Student: Which surface does this minibinder cover on its target, a bacterial mitomycin resistance protein?

The target sequence: MAESTRRLGDLISIGPAMLRDFELLRIRSVVQLARQNPERMYSTLNRLTGKRQDPCVLDTFCAAVAQAKNPRLPAEQCAWWYWSKKRKTGKK

The starting binder: EEERERRFERDTGDFIRFIIENEPDEEQHRFFLDRQLRPYAEEGFPPLYRRARRAILRILRSR

Predicted structure:
């Protein structure tokens, strides 16, 4: 598989809603996504939509950026709930 | 269309595995049902969405 040709929709955890969020954020490629900061993406999306998004949206952005940076990311870290658990336990 | 259905099945299977191996809190399963799965219904897969939702709720009730 040519990792350099991955589309955003090929990423694990990324369904139609997340693809629409990427469009709002003007993120159009995996290479571009690899350079993003998930917390900034989350805050920008909240500002653009005028609503505080579900915190699991941030977790999904973390999974997406990690995959964009590492085509061989272990499958466990590709799942948004891995990042959700990390966020919730890390607050302690 | 086949690609979207395959992604739907992948995402659903992954979350069902998560439910079985962990106990998701209300935030996590609400996000999955409403944010991850529901948009597939809006894109023309309502029967798949209803089936997946029913299966997930059945698993959660069995705990």
């Amino acid at each position: 598989m040519a990792e350099s040709t991955r589309r955003l929709g090929d990423l694990i955890s990324i369904g139609p809603a997340m693809l629409r969020d990427f469009e709002l954020l003007r993120i159009r490629s995996v290479v571009q996504l690899a350079r993003q900061n998930p917390e900034r993406m989350y805050s920008t999306l909240n500002r653009l939509t005028g609503k505080r998004q579900d915190p699991c949206v941030l977790d999904t952005f973390c999974a997406a950026v990690a995959q964009a940076k590492n085509p061989r990311l272990p499958a466990e870290q590709c799942a948004w709930w891995y990042w959700s658990k990390k966020r919730k336990t890390g607050k302690k | 269309e086949e690609e979207r259905e395959r992604r739907f099945e992948r995402d659903t299977g992954d979350f069902i595995r998560f439910i079985i191996e962990n106990e998701p809190d209300e935030e996590q399963h609400r996000f999955f049902l409403d944010r991850q799965l529901r948009p597939y219904a809006e894109e023309g897969f309502p029967p798949l969405y209803r089936r997946a939702r029913r299966a997930i709720l059945r698993i959660l009730r069995s705990r």

Tutor: The binder's first two helices lie across the target's Trp80 and Trp81, a patch around Cys56 and Val57, and the stretch near Pro16. Charged target residues, including Arg20, Asp21, Arg87 and Lys88, border this surface. All structures and binding changes here are computed predictions, not measurements.

Student: Each design is compared with the best so far, the baseline. The first swaps phenylalanine 15 to alanine, phenylalanine 31 to arginine and phenylalanine 32 to tryptophan. All three originals touch target Trp80; Phe15 also meets Trp81, and Phe31 the Cys56 patch. How does predicted affinity change?

Tutor: It falls, and no reliable pose emerges. Stripping aromatic rings from a largely nonpolar surface probably costs packing, though no swap can be singled out. The baseline stays.

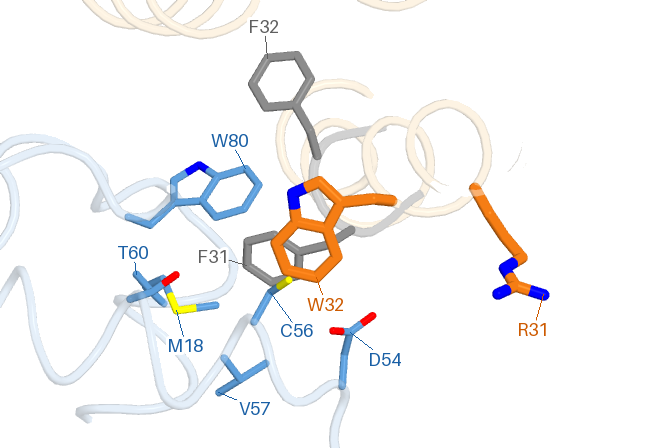
Phenylalanine 31 to arginine and phenylalanine 32 to tryptophan, overlaid on the earlier pose, with old side chains gray, new ones orange, and target residues including Cys56 and Trp80 blue. Throughout, dashed lines are the polar contacts of just the one model drawn; the text counts only contacts that most of the models share.

Student: Binder Tyr40 rests on target Pro16. Is tyrosine 40 to phenylalanine going to bind worse?

Tutor: No, about equally, by prediction. Phe40 keeps that contact, suggesting the hydroxyl is dispensable. The swap is not carried forward.

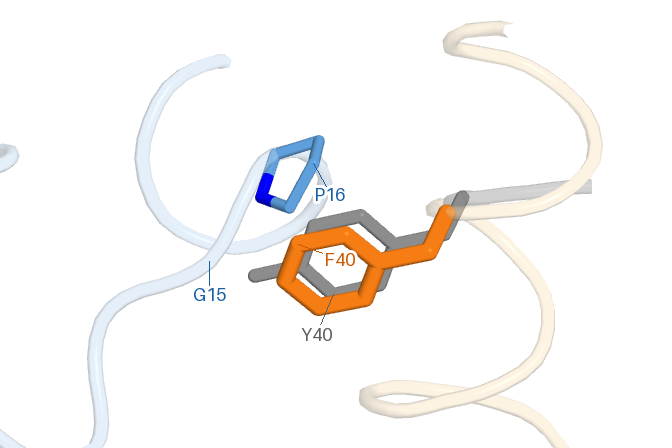
Tyrosine 40 to phenylalanine, beside target Gly15 and Pro16.

Student: Take arginine 4 to leucine, arginine 7 to methionine and aspartate 11 to glutamate. Binder Arg4 has no steady contact, Arg7 grazes target Gly9 and Ile14, and Asp11 grazes target Ser13. Is this a gain-of-binding design?

Tutor: Yes, the predicted gain is large, and it becomes the baseline. Leu4 settles on target Pro16 and Met7 on target Gly15 and Leu19, while Glu11 makes only light contact. Nonpolar side chains plausibly suit this uncharged stretch better than arginines.

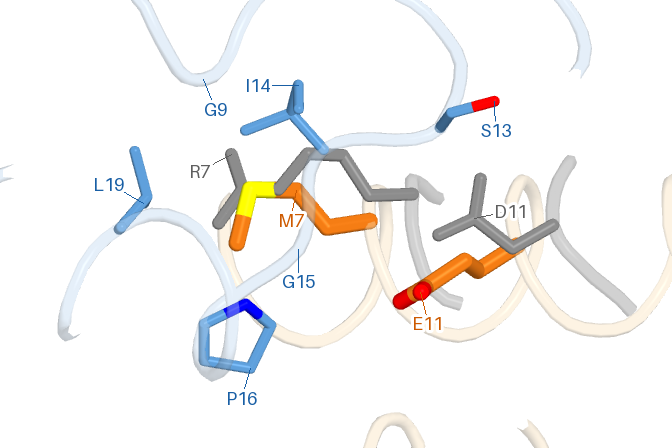
Arginine 7 to methionine and aspartate 11 to glutamate, near target Ser13, Gly15 and Leu19.

Student: Do asparagine 22 to tyrosine, glutamate 27 to glutamine and phenylalanine 32 to valine leave binding intact? Asn22 has no steady partner, Glu27 forms salt bridges with target Arg87 and Lys88, and Phe32 now just brushes target Trp80.

Tutor: No, predicted binding is badly impaired, with no dependable pose, so they are dropped. Neutral glutamine cannot form those salt bridges, which may contribute.

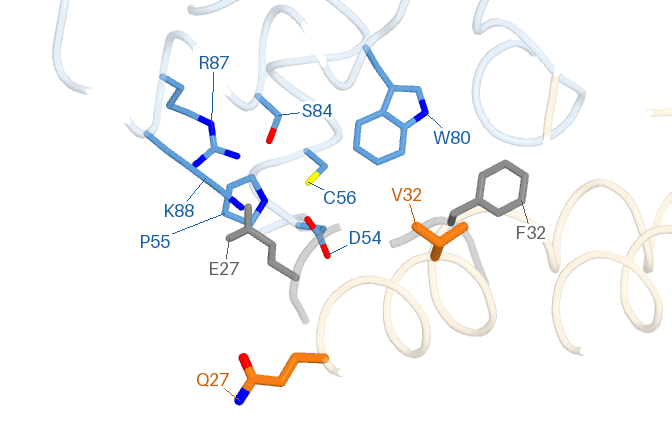
Glutamate 27 to glutamine and phenylalanine 32 to valine, overlaid near target Trp80, Arg87 and Lys88.

Student: Binder Glu3 pairs with target Arg7, Phe15 covers the target's tryptophan pair, and Phe31 its Cys56 patch. Would glutamate 3 to aspartate, phenylalanine 15 to valine and phenylalanine 31 to leucine hurt?

Tutor: Yes, they are predicted to hurt greatly, and the baseline stands. The pose becomes uncertain, perhaps because the shorter side chains cannot reach their partners.

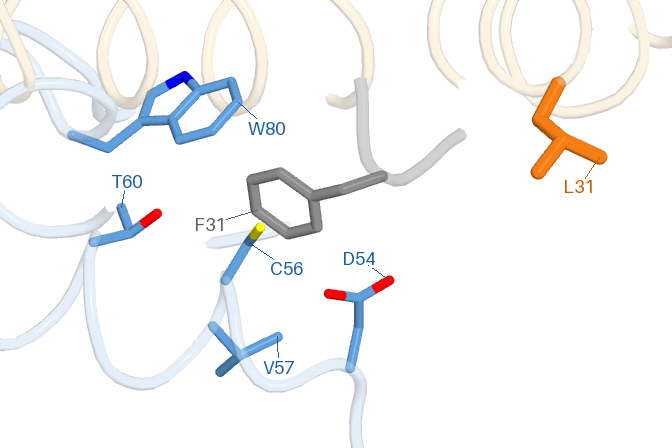
Phenylalanine 31 to leucine, overlaid near target Cys56, Val57 and Trp80.

Student: Describe the predicted effect of aspartate 14 to phenylalanine, asparagine 22 to glycine and proline 47 to glutamate. Only Asp14 has a steady contact, with target Trp81.

Tutor: Predicted affinity falls, so none is kept. Phe14 reaches target Ile12 as well as Trp81, but binder Arg10 and Glu27 lose their contacts with target Asp10 and Pro55, respectively. The cause is unclear.

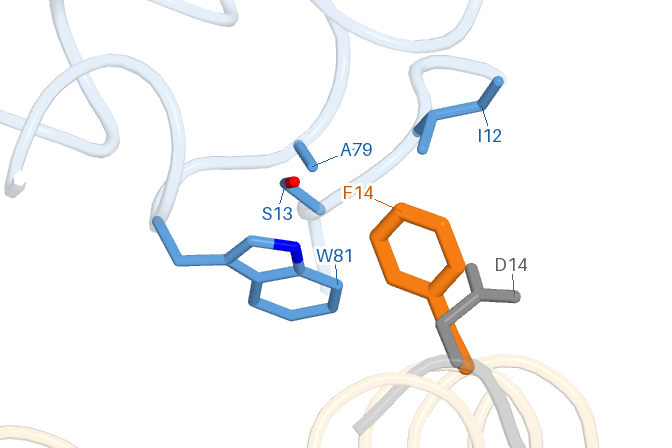
Aspartate 14 to phenylalanine, beside target Ile12 and Trp81.

Student: Binder Glu27 pairs with target Arg87 and Lys88, Phe32 skims target Trp80, and Glu43 pairs with target Arg20. Will glutamate 27 to valine, phenylalanine 32 to leucine and glutamate 43 to aspartate make binding worse?

Tutor: Yes, far worse in the prediction, with no trustworthy placement. Removing the charge at 27 is again a suspect, though again Phe32 changes too. The baseline holds.

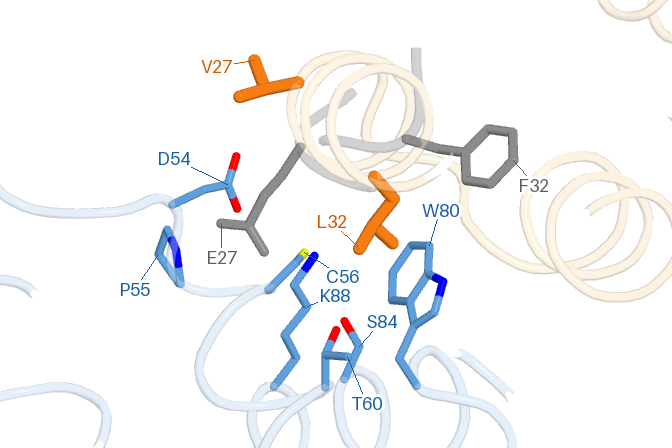
Glutamate 27 to valine and phenylalanine 32 to leucine, overlaid near target Cys56, Trp80 and Lys88.

Student: Next come arginine 10 to asparagine, asparagine 22 to alanine and phenylalanine 32 to leucine. Arg10 hydrogen-bonds to the target backbone at Gly9, Asp10, Leu11 and Ile14; the others make little or no contact. Should this count as a gain?

Tutor: No, it loses much of its predicted binding, lacks a settled pose and is discarded. Asparagine is probably too short to replace arginine's hydrogen bonds, although losing Phe32 may also matter.

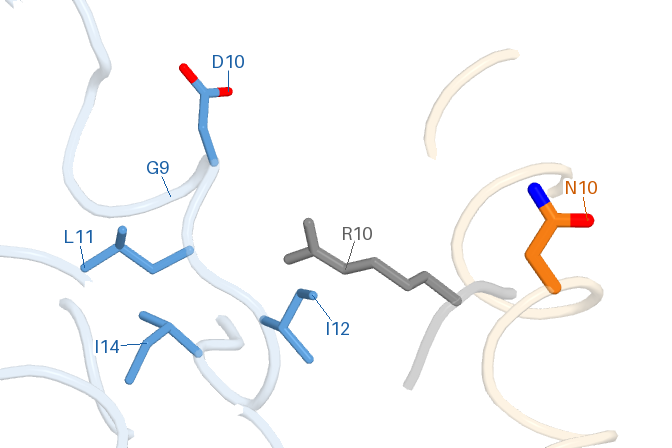
Arginine 10 to asparagine, near target Gly9, Asp10, Leu11 and Ile14.

Student: Binder Leu4 sits on target Pro16, Arg30 grazes target Asp54, and Phe31 covers the target's Cys56 patch. Does binding survive leucine 4 to glutamate, arginine 30 to lysine and phenylalanine 31 to leucine?

Tutor: No, it is predicted to suffer severely, so the baseline remains. Without a reliable pose, I can only infer that a charge beside target Pro16, a missing ring at binder position 31, or both spoil the packing.

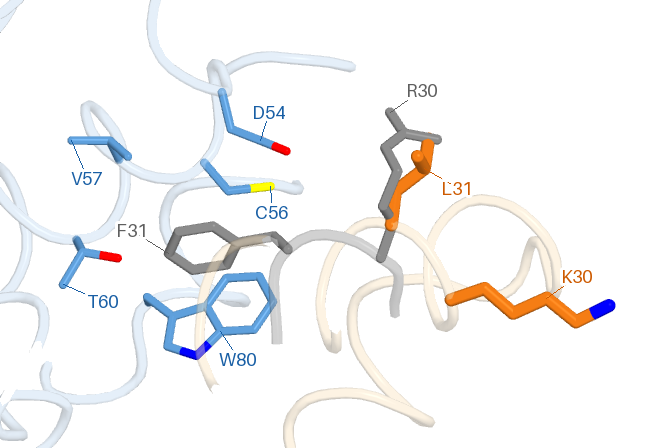
Phenylalanine 31 to leucine and arginine 30 to lysine, overlaid near target Asp54, Val57 and Trp80.

Student: Would aspartate 14 to glutamate and arginine 35 to aspartate hurt how the binder sticks? Asp14 touches target Trp81, while Arg35 has a salt bridge, a hydrogen bond and packing with target Asp21, Gln53 and Val57, respectively.

Tutor: Yes, they should hurt a great deal, and neither is kept. The pose is unresolved, but an acid facing target Asp21 would likely turn attraction into repulsion.

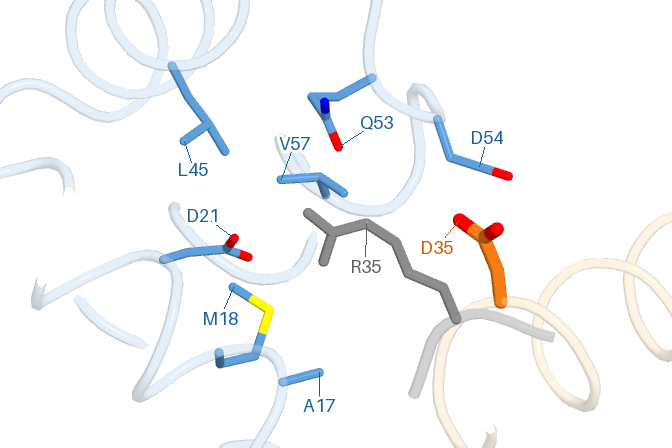
Arginine 35 to aspartate, overlaid near target Asp21, Gln53 and Val57.

Student: What happens to predicted affinity with phenylalanine 31 to tyrosine and glutamate 43 to tryptophan? Phe31 lies against target Asp54, Cys56, Val57 and Trp80, and Glu43 pairs with target Arg20.

Tutor: It falls, leaving the baseline unchanged. Tyr31 keeps those contacts and adds a hydrogen bond to target Thr60, while Trp43 trades the salt bridge for contact with target Pro16. The lost charge or the cost of burying a hydroxyl could be responsible.

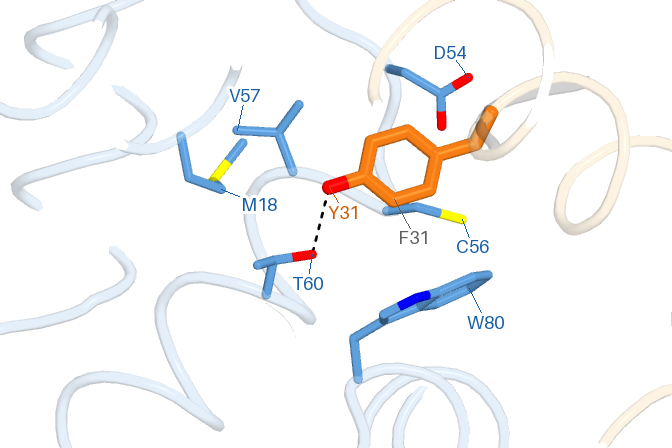
Phenylalanine 31 to tyrosine, among target Cys56, Val57, Thr60 and Trp80.

Student: Binder Phe45 sits in a loop without steady target contact. Is phenylalanine 45 to leucine going to bind worse?

Tutor: No, it is predicted to bind better and becomes the baseline. Leu45 also stays off the target, but binder Gln36 regains a hydrogen bond to the target's Ser13 backbone, and Glu43 meets target Pro16. The effect looks indirect, perhaps through a shift in the loop.

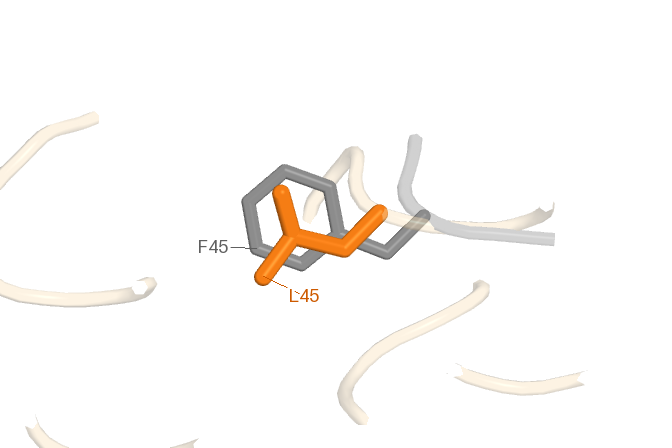
Phenylalanine 45 to leucine, with no target residue close enough to draw.

Student: Besides that bond, Gln36 touches target Met18, and binder Pro39 rests on target Pro16 and Ala17. Is glutamine 36 to methionine with proline 39 to arginine a gain?

Tutor: No, it is a large predicted loss with no clear pose, and is set aside. Methionine cannot make glutamine's hydrogen bond, and arginine may be too bulky for so close a contact.

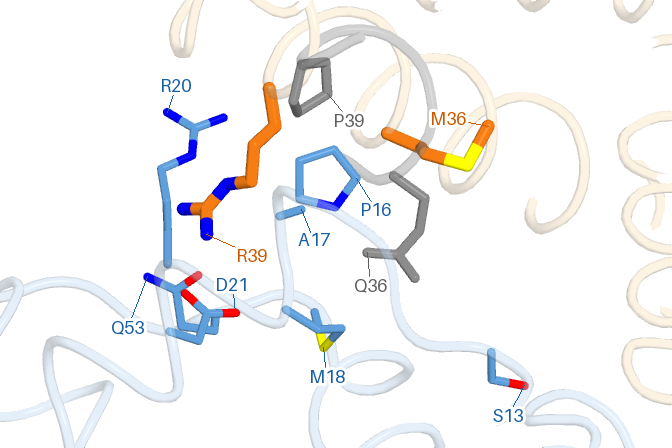
Glutamine 36 to methionine and proline 39 to arginine, overlaid near target Ser13, Pro16, Ala17 and Met18.

Student: Do glutamate 27 to tyrosine and glutamate 43 to tyrosine leave binding intact? Glu27 still pairs with target Arg87 and Lys88, and Glu43 lies on target Pro16.

Tutor: No, predicted binding drops sharply, and the baseline stays. Tyr43 retains its contact, but Tyr27 merely brushes target Asp54, and binder Gln36 loses its backbone bond. The missing salt bridges are a likely cause.

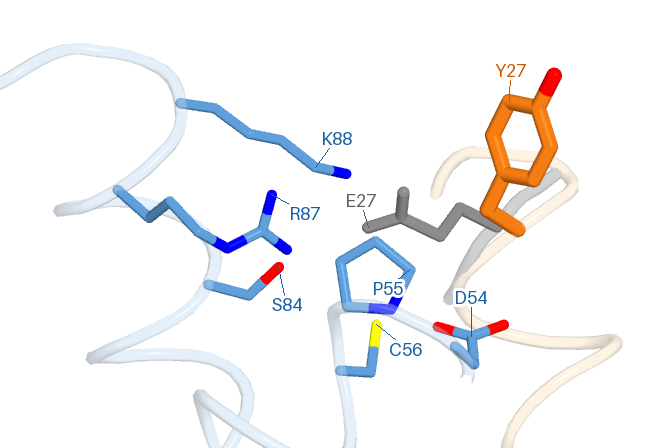
Glutamate 27 to tyrosine, near target Asp54, Arg87 and Lys88.

Student: Binder Phe18 leans on target Trp81, and Tyr40 on target Pro16. Would phenylalanine 18 to tyrosine with tyrosine 40 to phenylalanine hurt?

Tutor: No, it is predicted to help, actually, and both join the baseline. The rings keep their partners, while binder Glu11 gains a hydrogen bond to the target's Ser13 backbone and Arg35 reaches target Met18. Phe40 alone is neutral in the starting binder, which points to Tyr18, but the background differs.

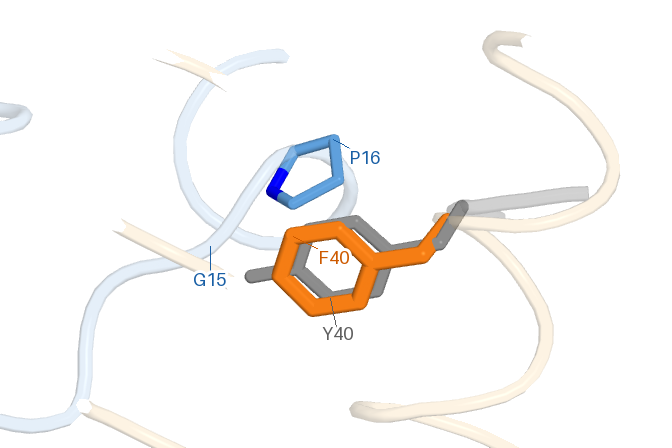
Tyrosine 40 to phenylalanine, next to target Gly15 and Pro16.

Student: Binder Phe15 spans target Trp80 and Trp81. Describe the change from phenylalanine 15 to leucine.

Tutor: Predicted affinity falls steeply, so Phe15 stays. Leu15 reaches Trp81 but not Trp80, and binder Met7 slips off target Leu19. This lone swap suggests that being hydrophobic is not enough: bridging both tryptophans seems to take a broad ring.

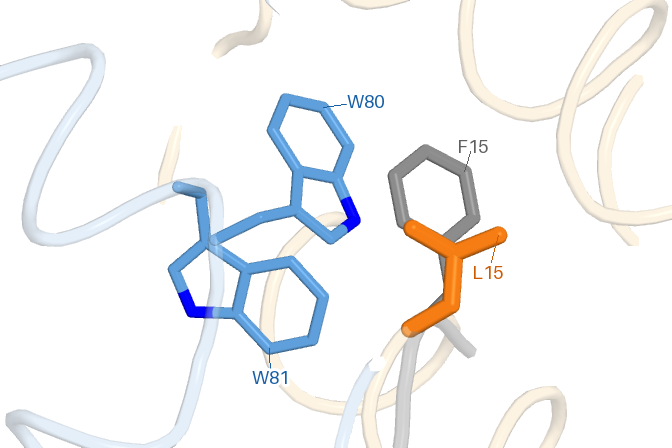
Phenylalanine 15 to leucine, against target Trp80 and Trp81.

Student: Will a design with glutamate 2 to proline and proline 47 to glutamate bind worse? Neither original has a steady target contact.

Tutor: No, better, according to the prediction, and it becomes the baseline. Neither new residue engages the target, so the contacts do not explain it.

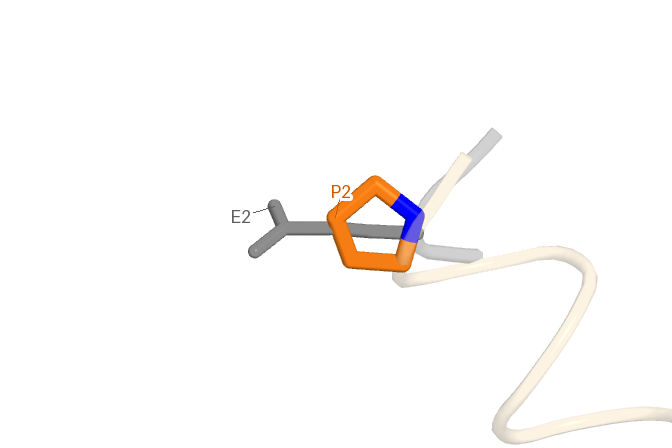
Glutamate 2 to proline, with no target residue near enough to show.

Student: Consider aspartate 14 to leucine, histidine 29 to valine and proline 39 to alanine. Asp14 touches target Trp81, His29 has no steady partner, and Pro39 touches target Ala17. Is this a gain-of-binding design?

Tutor: Yes, it gains predicted binding and is kept. Leu14 contacts target Ile12 and Trp81, Ala39 fits against target Pro16 and Ala17, and Val29 stays clear. Better nonpolar packing and removing a proline from a helix may both help. Phe14 reaches the same partners in a losing design, however, so those contacts alone guarantee nothing.

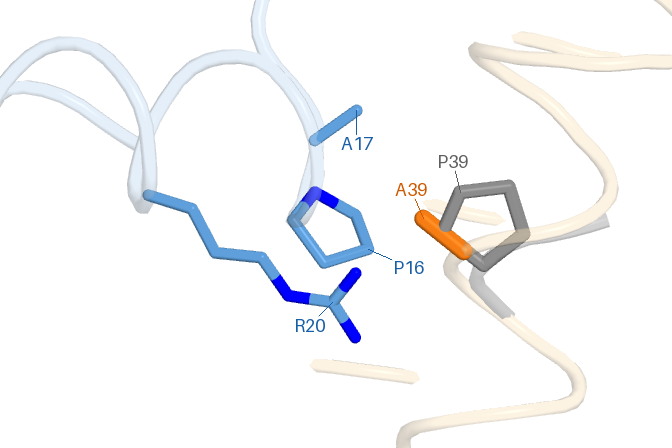
Proline 39 to alanine, beside target Pro16, Ala17 and Arg20.

Student: Which design is best overall?

Tutor: That last one, which has a confidently modelled interface and is predicted to bind far better than the start.

Its sequence: EPELERMFERETGLFIRYIIENEPDEEQVRFFLDRQLRAFAEEGLPELYRRARRAILRILRSR

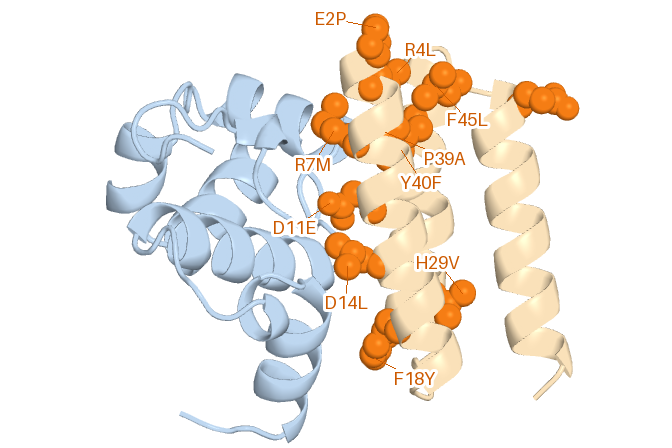
The final complex, with the target pale blue, the binder pale orange and side chains that differ from the start as orange spheres.

Student: So what does this target want from a binder?

Tutor: The predictions favor aromatic rings around the target's Trp80, Trp81 and Cys56 patch: binder Phe15, Tyr18, Phe31 and Phe32, with the cleanest evidence for Phe15. They also favor nonpolar cover from target Ile12 to Leu19, supplied by binder Leu4, Met7, Leu14, Phe40 and a small Ala39.

Around that core, they favor matched polar partners: binder Glu27 facing target Arg87 and Lys88, Arg35 facing target Asp21, and glutamates at 42 and 43 near target Arg20, with binder Arg10 and Glu11 hydrogen-bonding to the target backbone.

They disfavor designs that shrink the central phenylalanines, remove the charge at 27, reverse it at 35, shorten Arg10 or put arginine at 39. Most of those swaps come in groups, so each individual role remains an inference.